# Designing a minibinder against a bacterial DUF1819 family protein

Target sequence: MGNNRYCMSFTTGSLFHSESVKLAAVYLNLGDWNSVRDKAIAENLLQARTLATLKRSCREVISRLKTLNPGELEFLIEGSHQERSYLLWLAVCRRYQFIADFAVELLRERYITLKDDLTYEDFDSFFNQKSEWHSELDRVTSTTRAKLRQVLFNILRNAELLTANNIIHAAMLSPRLLDLILKRNRGDLLYFPIFESDVKGMMR

Starting binder sequence: MSEELRAFMKRYIGADDPLYHAFERAIHRLYRERGYSGEITYAQFERAVDLSLEEEVGDDEDALLDVLERVVR

A model of the two together, with the target as the first chain:
């Protein structure tokens, strides 16, 4: 975890489950992300109400999908709803170092130390801790921080990693999703609330 | 800022979007703090939004102000 500047541009949206599957399918057909962007905007593929929202959502979805290799994109199309949600969570963690650090240092850490819940207060403490090493966070207003927090928790719930009652839900990685992750980078497992012993059982 | 531009911004971004309010404040500062006295066209505003997305500034008001100034120059 370096002193690299955090990108904090996840202020709107969600996991973008249906949008991501749609744009991934377009990409597998067209082979070019600029072409995907142009088509999505021209045809309003994401069915946004305003042009700025359409452009913002397209940029966000594409930026996340660019973190996935072709095999992962094919898996996204063919996988179950839960498998898609976990893969999209992984893409978010790859896209945003702040969220990656949150996943490892707070989400997973609380889970493996047997702390059941994850609350807005936990996020705020984490944010304050990171702001000591990331001066760009000092520019984030209280309103923007609240929005970032809301979006991240919505992503966690949509990925089935957090319940509506703020209880951490263990990741239930299917054998084929686990194999996909391990083939590329075992370190990506750290973004999920799982015990290492459970990973061995899943491999069997 | 003109009433027409404000109406366009509400249609283009959405009146309840934090980005709208951040741009509104940044435009106010452009006139008051940076000495801008001209009109901001719809095309200039659209470019400012596009640049803000490309540069990943979110609703950082200081960064939006810098983007706006670059667009209107």
């Amino acid at each position: 975890m370096g002193n690299n500047r955090y990108c904090m541009s996840f202020t709107t949206g969600s996991l973008f489950h249906s949008e991501s599957v749609k744009l991934a399918a377009v990409y597998l057909n067209l082979g070019d992300w600029n072409s995907v962007r142009d088509k999505a905007i021209a045809e309003n593929l994401l069915q946004a109400r305003t042009l700025a929202t359409l452009k913002r959502s397209c940029r966000e979805v594409i930026s996340r999908l660019k973190t996935l290799n072709p095999g992962e994109l094919e898996f996204l199309i063919e996988g179950s709803h839960q498998e898609r949600s976990y893969l999209l969570w992984l893409a978010v963690c790859r896209r945003y170092q702040f969220i990656a650090d949150f996943a490892v240092e707070l989400l997973r850490e609380r889970y493996i130390t047997l702390k059941d819940d994850l609350t807005y207060e936990d996020f705020d403490s984490f944010f304050n801790q990171k702001s000591e090493w990331h001066s760009e966070l000092d520019r984030v207003t209280s309103t923007t921080r609240a929005k970032l927090r809301q979006v991240l928790f919505n992503i966690l719930r949509n990925a089935e990693l957090l319940t509506a009652n703020n209880i951490i839900h263990a990741a239930m990685l299917s054998p084929r999703l686990l194999d996909l992750i391990l083939k590329r980078n075992r370190g990506d497992l750290l973004y999920f609330p799982i015990f290492e012993s459970d990973v061995k059982g899943m491999m069997r | 800022m003109s009433e027409e531009l404000r109406a366009f911004m509400k249609r283009y971004i959405g009146a309840d979007d934090p980005l709208y309010h951040a741009f509104e404040r940044a435009i106010h500062r452009l006139y008051r703090e940076r000495g801008y006295s001209g009109e901001i066209t719809y095309a200039q505003f659209e470019r400012a939004v596009d640049l803000s997305l490309e540069e990943e500034v979110g609703d950082d008001e200081d960064a939006l102000l810098d983007v706006l100034e670059r667009v209107v120059r």

All structures here are computer models of the binder with its target, and all outcomes are predicted from them rather than measured.

## 1. Ile13 to Leu

Changing Ile13 to Leu in helix 1 of the binder weakens predicted binding. Ile13 rests against the target's Ala52, whereas the leucine variant has no reliable placement on the target. The two side chains are equal in size and similarly hydrophobic, so the position of the branch may matter. The starting design remains the parent sequence, the best design so far and the basis for the next change.

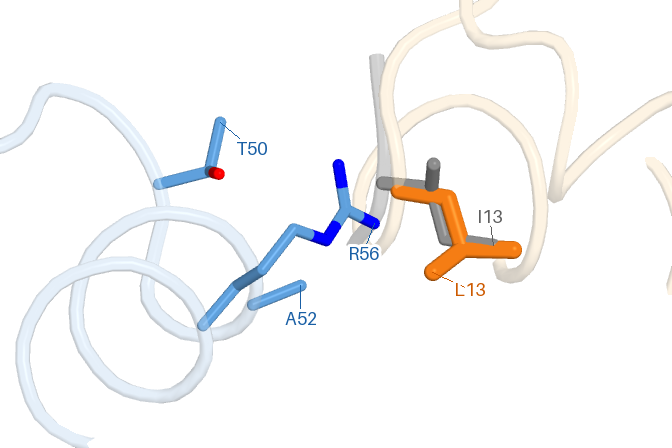
Binder Ile13 to Leu, with the old side chain in gray, the new one in orange, and target residues Thr50, Ala52 and Arg56 in blue. The close-ups each come from a single predicted structure, whose polar contacts are dashed; the text follows the consensus of the predictions, so the two can differ.

## 2. Ile13 to Ala and Gly58 to Leu

With Ile13 changed to Ala and loop residue Gly58 to Leu, the variant is expected to be a stronger binder. Ala13 only grazes the target's Thr50 and Ala52, while Leu58 brushes target Arg56, where glycine has no steady contact.

Elsewhere, binder Tyr12 gains a backbone-to-backbone hydrogen bond with target Leu51, binder Leu19 settles against target Ala52, and binder Glu56 hydrogen-bonds to target Ser9. The binder may sit better as a whole, but this variant cannot separate the effects of the two changes. Both enter the parent sequence.

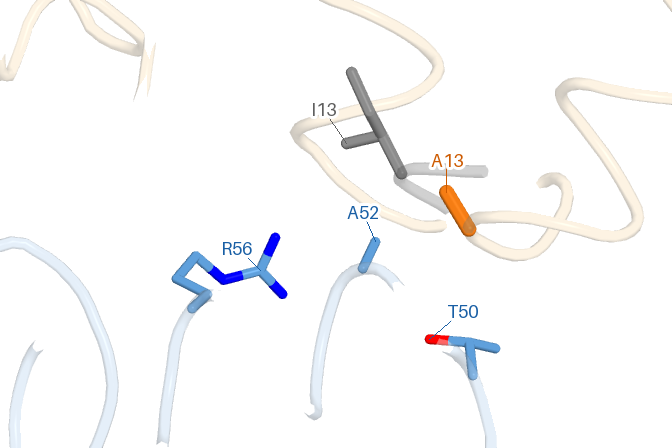
Binder Ile13 to Ala, shown with target Thr50, Ala52 and Arg56.

## 3. Tyr36 to Phe

Tyr36 to Phe, in a binder loop, makes predicted binding much weaker. Tyr36 has no steady contact with the target, so the contacts do not explain why the variant lacks a well-defined binding position. The lost hydroxyl might support the binder's own fold. Tyr36 stays.

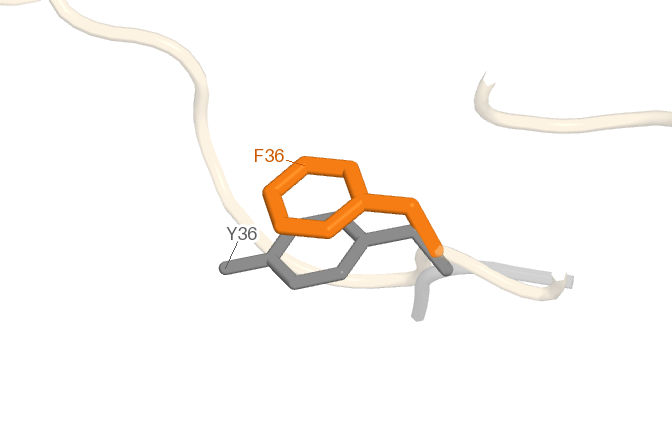
Binder Tyr36 to Phe, with no target residue close enough to be drawn.

## 4. Leu53 to Ala

When Leu53 in binder helix 3 is changed to Ala, predicted binding is far weaker. Leu53 lies against the target's Lys55 and Arg56, and its backbone hydrogen-bonds to target Arg59. With alanine, the model cannot place the binder with confidence. Lysine and arginine carry their charges on long hydrocarbon stems, which leucine can cover and a lone methyl group probably cannot. The change is dropped.

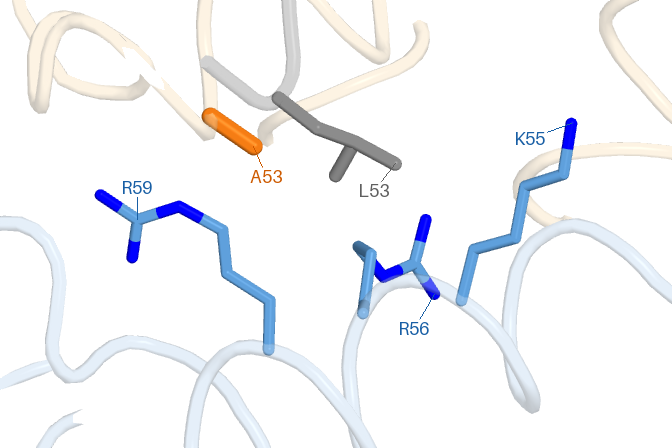
Binder Leu53 to Ala, beside target Lys55, Arg56 and Arg59.

## 5. Leu53 to Glu and Asp59 to His

Pairing Leu53 to Glu with Asp59 to His is expected to give a much weaker binder. In the parent sequence, Leu53 covers target Lys55 and Arg56, and loop residue Asp59 touches and hydrogen-bonds to target Thr11. The variant yields no dependable complex. Glutamate might seem suited to this basic patch, but it sacrifices nonpolar surface, while histidine removes a negative charge from the loop. Either could be responsible, and neither is kept.

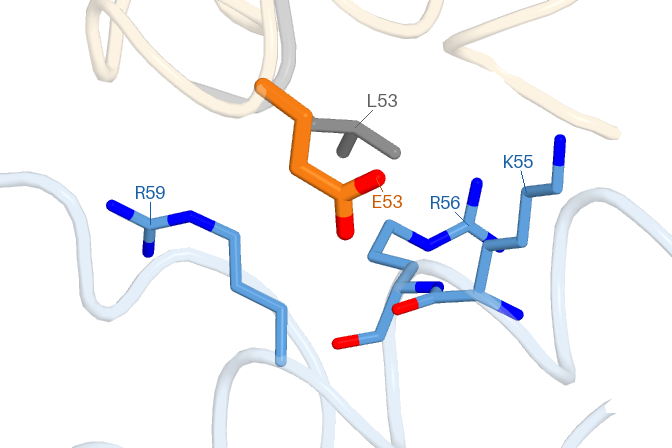
Binder Leu53 to Glu, with the variant laid onto the parent's pose near target Lys55, Arg56 and Arg59.

## 6. Val49 to Phe

Val49 to Phe, in binder helix 3, gives much stronger predicted binding. Valine makes no steady target contact, but phenylalanine reaches the target's Ala52 and Lys55. Its ring probably fills space beside the alanine methyl group and the lysine stem that valine leaves open.

Other contacts shift too. Binder Leu53 now also leans on target Arg59, while target Arg56 gains closer contact with binder Leu58 and a salt bridge with binder Asp59. In exchange, binder Asp17 loses its salt bridge to that same Arg56, and binder Leu19 leaves target Ala52. Phe49 joins the parent sequence.

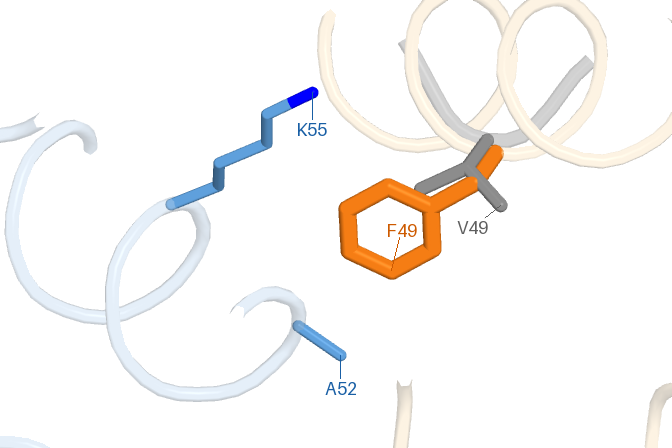
Binder Val49 to Phe, shown with target Ala52 and Lys55.

## 7. Phe49 to Ile and Glu56 to Asp

Together, Phe49 to Ile and Glu56 to Asp sharply weaken predicted binding. In the parent sequence, Phe49 meets target Ala52 and Lys55, and loop residue Glu56 hydrogen-bonds to target Ser9 and forms salt bridges with target Arg59 and Arg95. The variant's position on the target is uncertain. Each change keeps the general chemistry but shortens the side chain, suggesting that reach matters at one or both sites. Both are discarded.

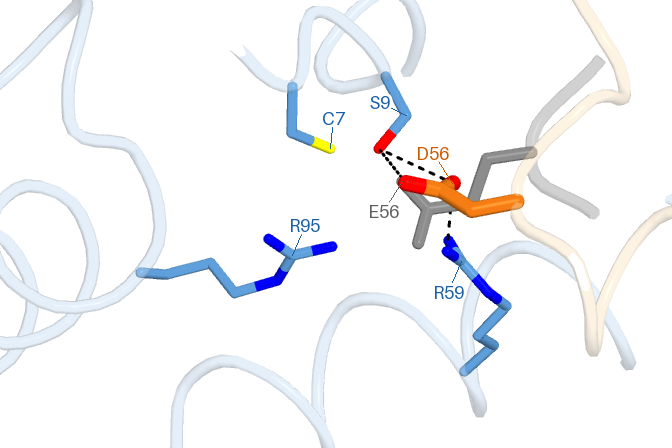
Binder Glu56 to Asp, among target Cys7, Ser9, Arg59 and Arg95.

## 8. Glu54 to Gly

The variant with Glu54 changed to Gly is expected to be a far weaker binder. Glu54 only skims the target's Arg59, which seems too little to explain the absence of a settled binding position. It does sit in binder helix 3, however, and flexible glycine may loosen the helix right beside Leu53. The parent sequence keeps Glu54.

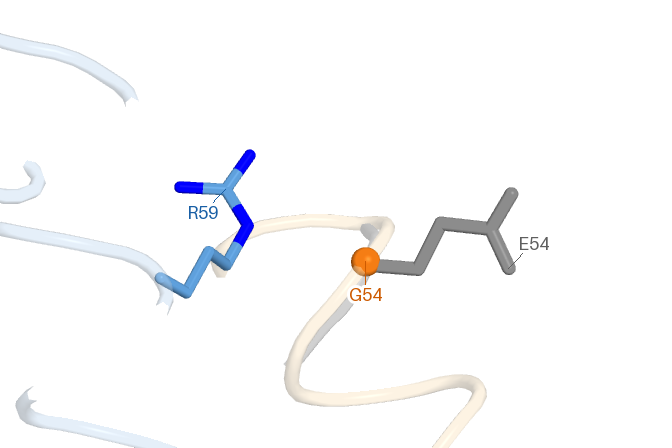
Binder Glu54 to Gly, with the variant overlaid on the parent's pose beside target Arg59.

## 9. Glu56 to Gln

Changing binder Glu56 to Gln leaves predicted binding much weaker. Glutamine still touches the target's Ser9, but loses the hydrogen bond to it, the close contact with target Arg59, and the salt bridges to target Arg59 and Arg95. Because glutamine is nearly the same size as glutamate but neutral, the result points to a need for negative charge near these arginines. Glu56 is retained.

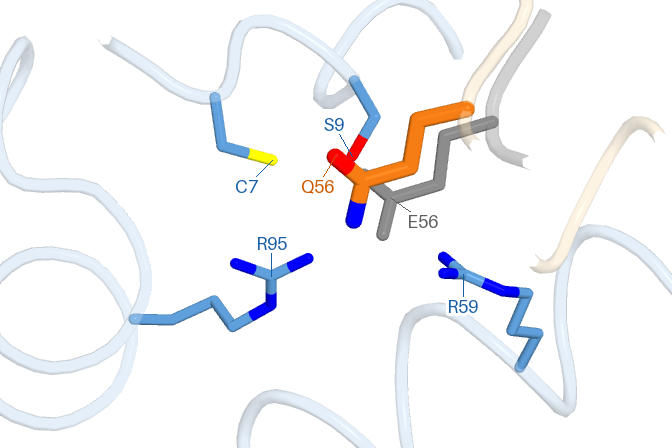
Binder Glu56 to Gln, shown with target Cys7, Ser9, Arg59 and Arg95.

## 10. Leu58 to Gly

Leu58 to Gly restores the starting residue in this binder loop, and predicted binding becomes much weaker. Leu58 rests on the target's Arg56, and without it no convincing arrangement emerges. Leucine may both cover the arginine stem and restrain the loop carrying binder Glu56 and Asp59. This single change shows that Leu58 matters in the current parent sequence, where it stays.

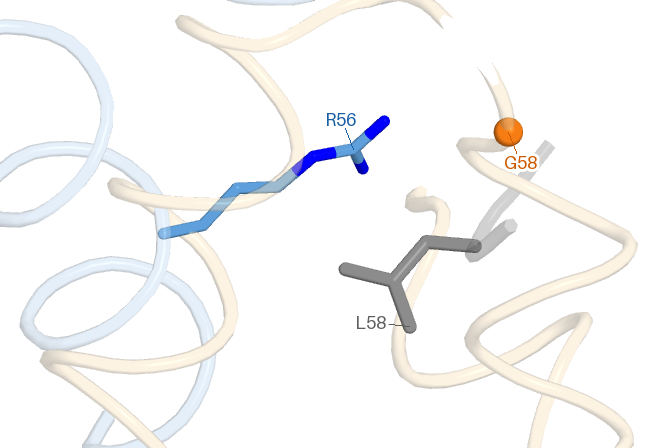
Binder Leu58 to Gly, with the variant superimposed on the parent's pose next to target Arg56.

## 11. Glu56 to Gln and Asp59 to Tyr

Combining Glu56 to Gln with Asp59 to Tyr results in far weaker predicted binding. Here Gln56 keeps the hydrogen bond to target Ser9 and the contact with target Arg59. Tyr59 lies against target Thr11 and Arg56, hydrogen-bonding to the arginine instead of the threonine, and binder Phe49 also reaches that arginine.

What disappears is the loop's set of salt bridges to target Arg56, Arg59 and Arg95. Neutral contacts apparently do not make up for charge pairing, although the effect of Tyr59 alone is unknown. Neither change is carried forward.

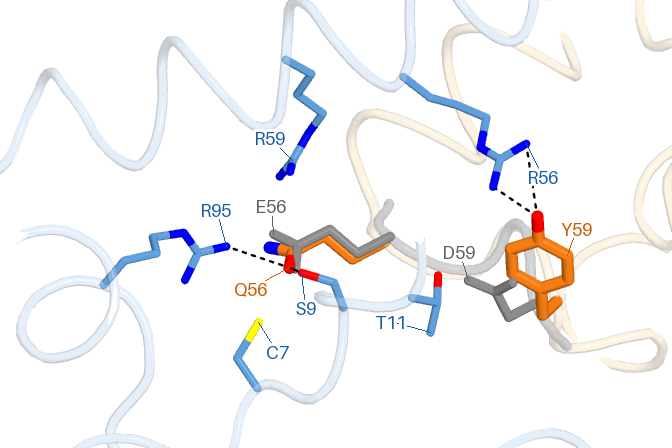
Binder Glu56 to Gln and Asp59 to Tyr, with target Cys7, Ser9, Thr11, Arg56, Arg59 and Arg95.

## 12. Phe49 to Met and Leu53 to Asp

With Phe49 changed to Met and Leu53 to Asp, a much weaker binder is expected. Phe49 and Leu53, a helical turn apart, together cover the target's Ala52, Lys55, Arg56 and Arg59. Their replacements give no trustworthy model of the interface. Methionine is more flexible than a ring, and aspartate is short and charged, so either could disrupt this nonpolar face. The parent sequence is unchanged.

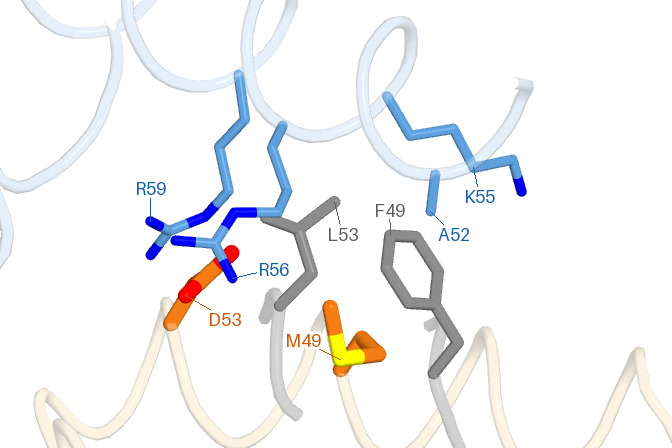
Binder Phe49 to Met and Leu53 to Asp, near target Ala52, Lys55, Arg56 and Arg59.

## 13. Asp50 to Glu

Asp50 to Glu, in binder helix 3, greatly weakens predicted binding. Asp50 forms a salt bridge with the target's Lys55, while the glutamate variant cannot be positioned reliably. The charge is the same, so the extra methylene group may put the carboxylate in a less suitable place. Asp50 remains.

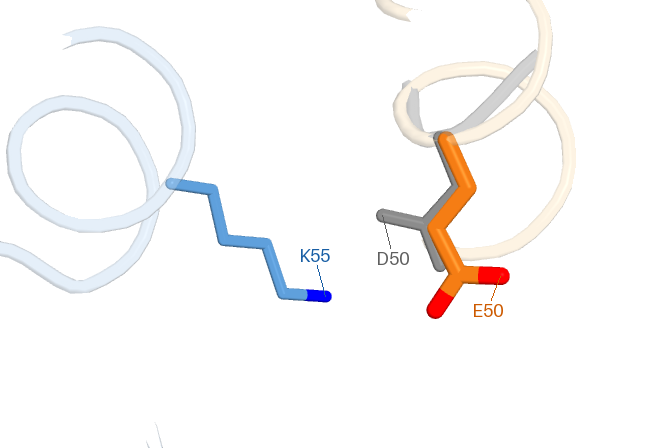
Binder Asp50 to Glu, with the variant laid onto the parent's pose beside target Lys55.

## 14. Ala13 to Ile

Changing Ala13 to Ile, the starting residue in binder helix 1, makes predicted binding stronger. Where alanine has only glancing contact with target Thr50 and Ala52, isoleucine sits against Ala52 and makes a backbone hydrogen bond to Thr50. The larger side chain probably helps seat this part of the helix. This hints that the gain in variant 2 comes from Leu58, although the binder now also carries Phe49. Ile13 is kept.

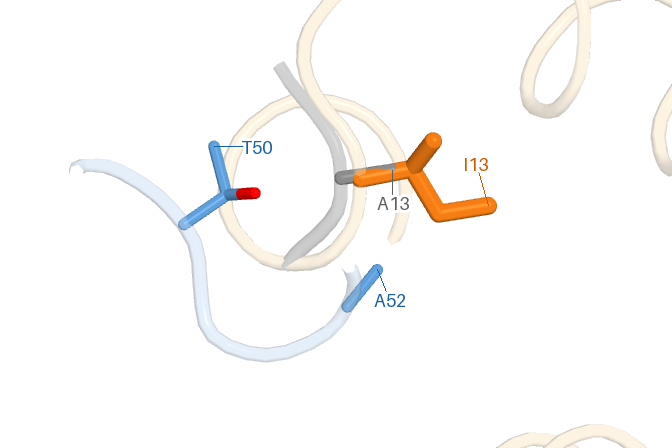
Binder Ala13 to Ile, shown with target Thr50 and Ala52.

## 15. Leu53 to Trp and Glu54 to Gln

A variant carrying Leu53 to Trp and Glu54 to Gln is expected to be a much weaker binder. In the parent sequence, Leu53 nestles among target Lys55, Arg56 and Arg59, and the backbones of binder Leu53 and Glu54 hydrogen-bond to that Arg59. The variant has no clear binding position. Tryptophan may be too bulky, and glutamine removes a negative charge near a basic surface, but their effects cannot be separated. Neither is adopted.

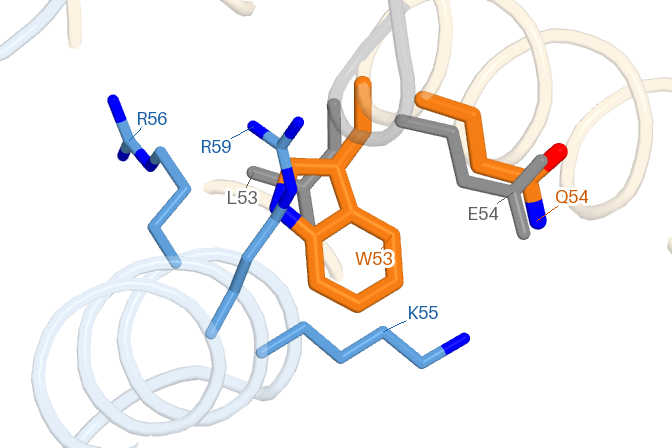
Binder Leu53 to Trp and Glu54 to Gln, with target Lys55, Arg56 and Arg59.

## The resulting design

The best design overall is variant 14: MSEELRAFMKRYIGADDPLYHAFERAIHRLYRERGYSGEITYAQFERAFDLSLEEEVLDDEDALLDVLERVVR

It differs from the start by Val49 to Phe and Gly58 to Leu. Its predicted binding is much stronger, and its interface is modelled with confidence.

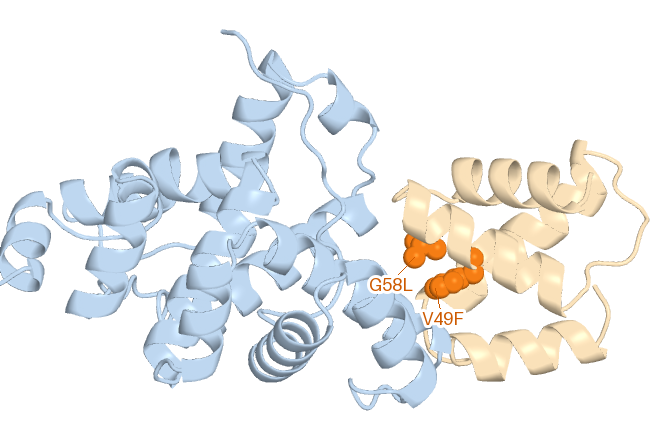
The whole final complex, with the target in pale blue, the binder in pale orange, and the changed side chains Phe49 and Leu58 as orange spheres.

## What this target wants from a binder

The predictions favor nonpolar side chains against the target's Ala52 and the stems of its Lys55, Arg56 and Arg59. On the binder, that means an aromatic ring at position 49, leucines at 53 and 58, and isoleucine rather than leucine or alanine at 13. Binder Tyr12, never varied, adds close contact and backbone hydrogen bonds with target Leu51 and Ala52, plus a hydrogen bond to target Lys55.

Around these, the predictions favor acidic residues of suitable length: binder Asp50 for target Lys55, binder Glu56 for target Ser9, Arg59 and Arg95, and binder Asp59 for target Thr11 and Arg56. The case for Asp59 is less direct, since it is never changed alone.

In the binder, the models argue against neutralizing Glu56, lengthening Asp50, shrinking Leu53, placing glycine at 54 or 58, or removing the hydroxyl of Tyr36 outside the interface. Charged or very bulky residues at 53 also look unfavorable, though they appear only alongside other changes.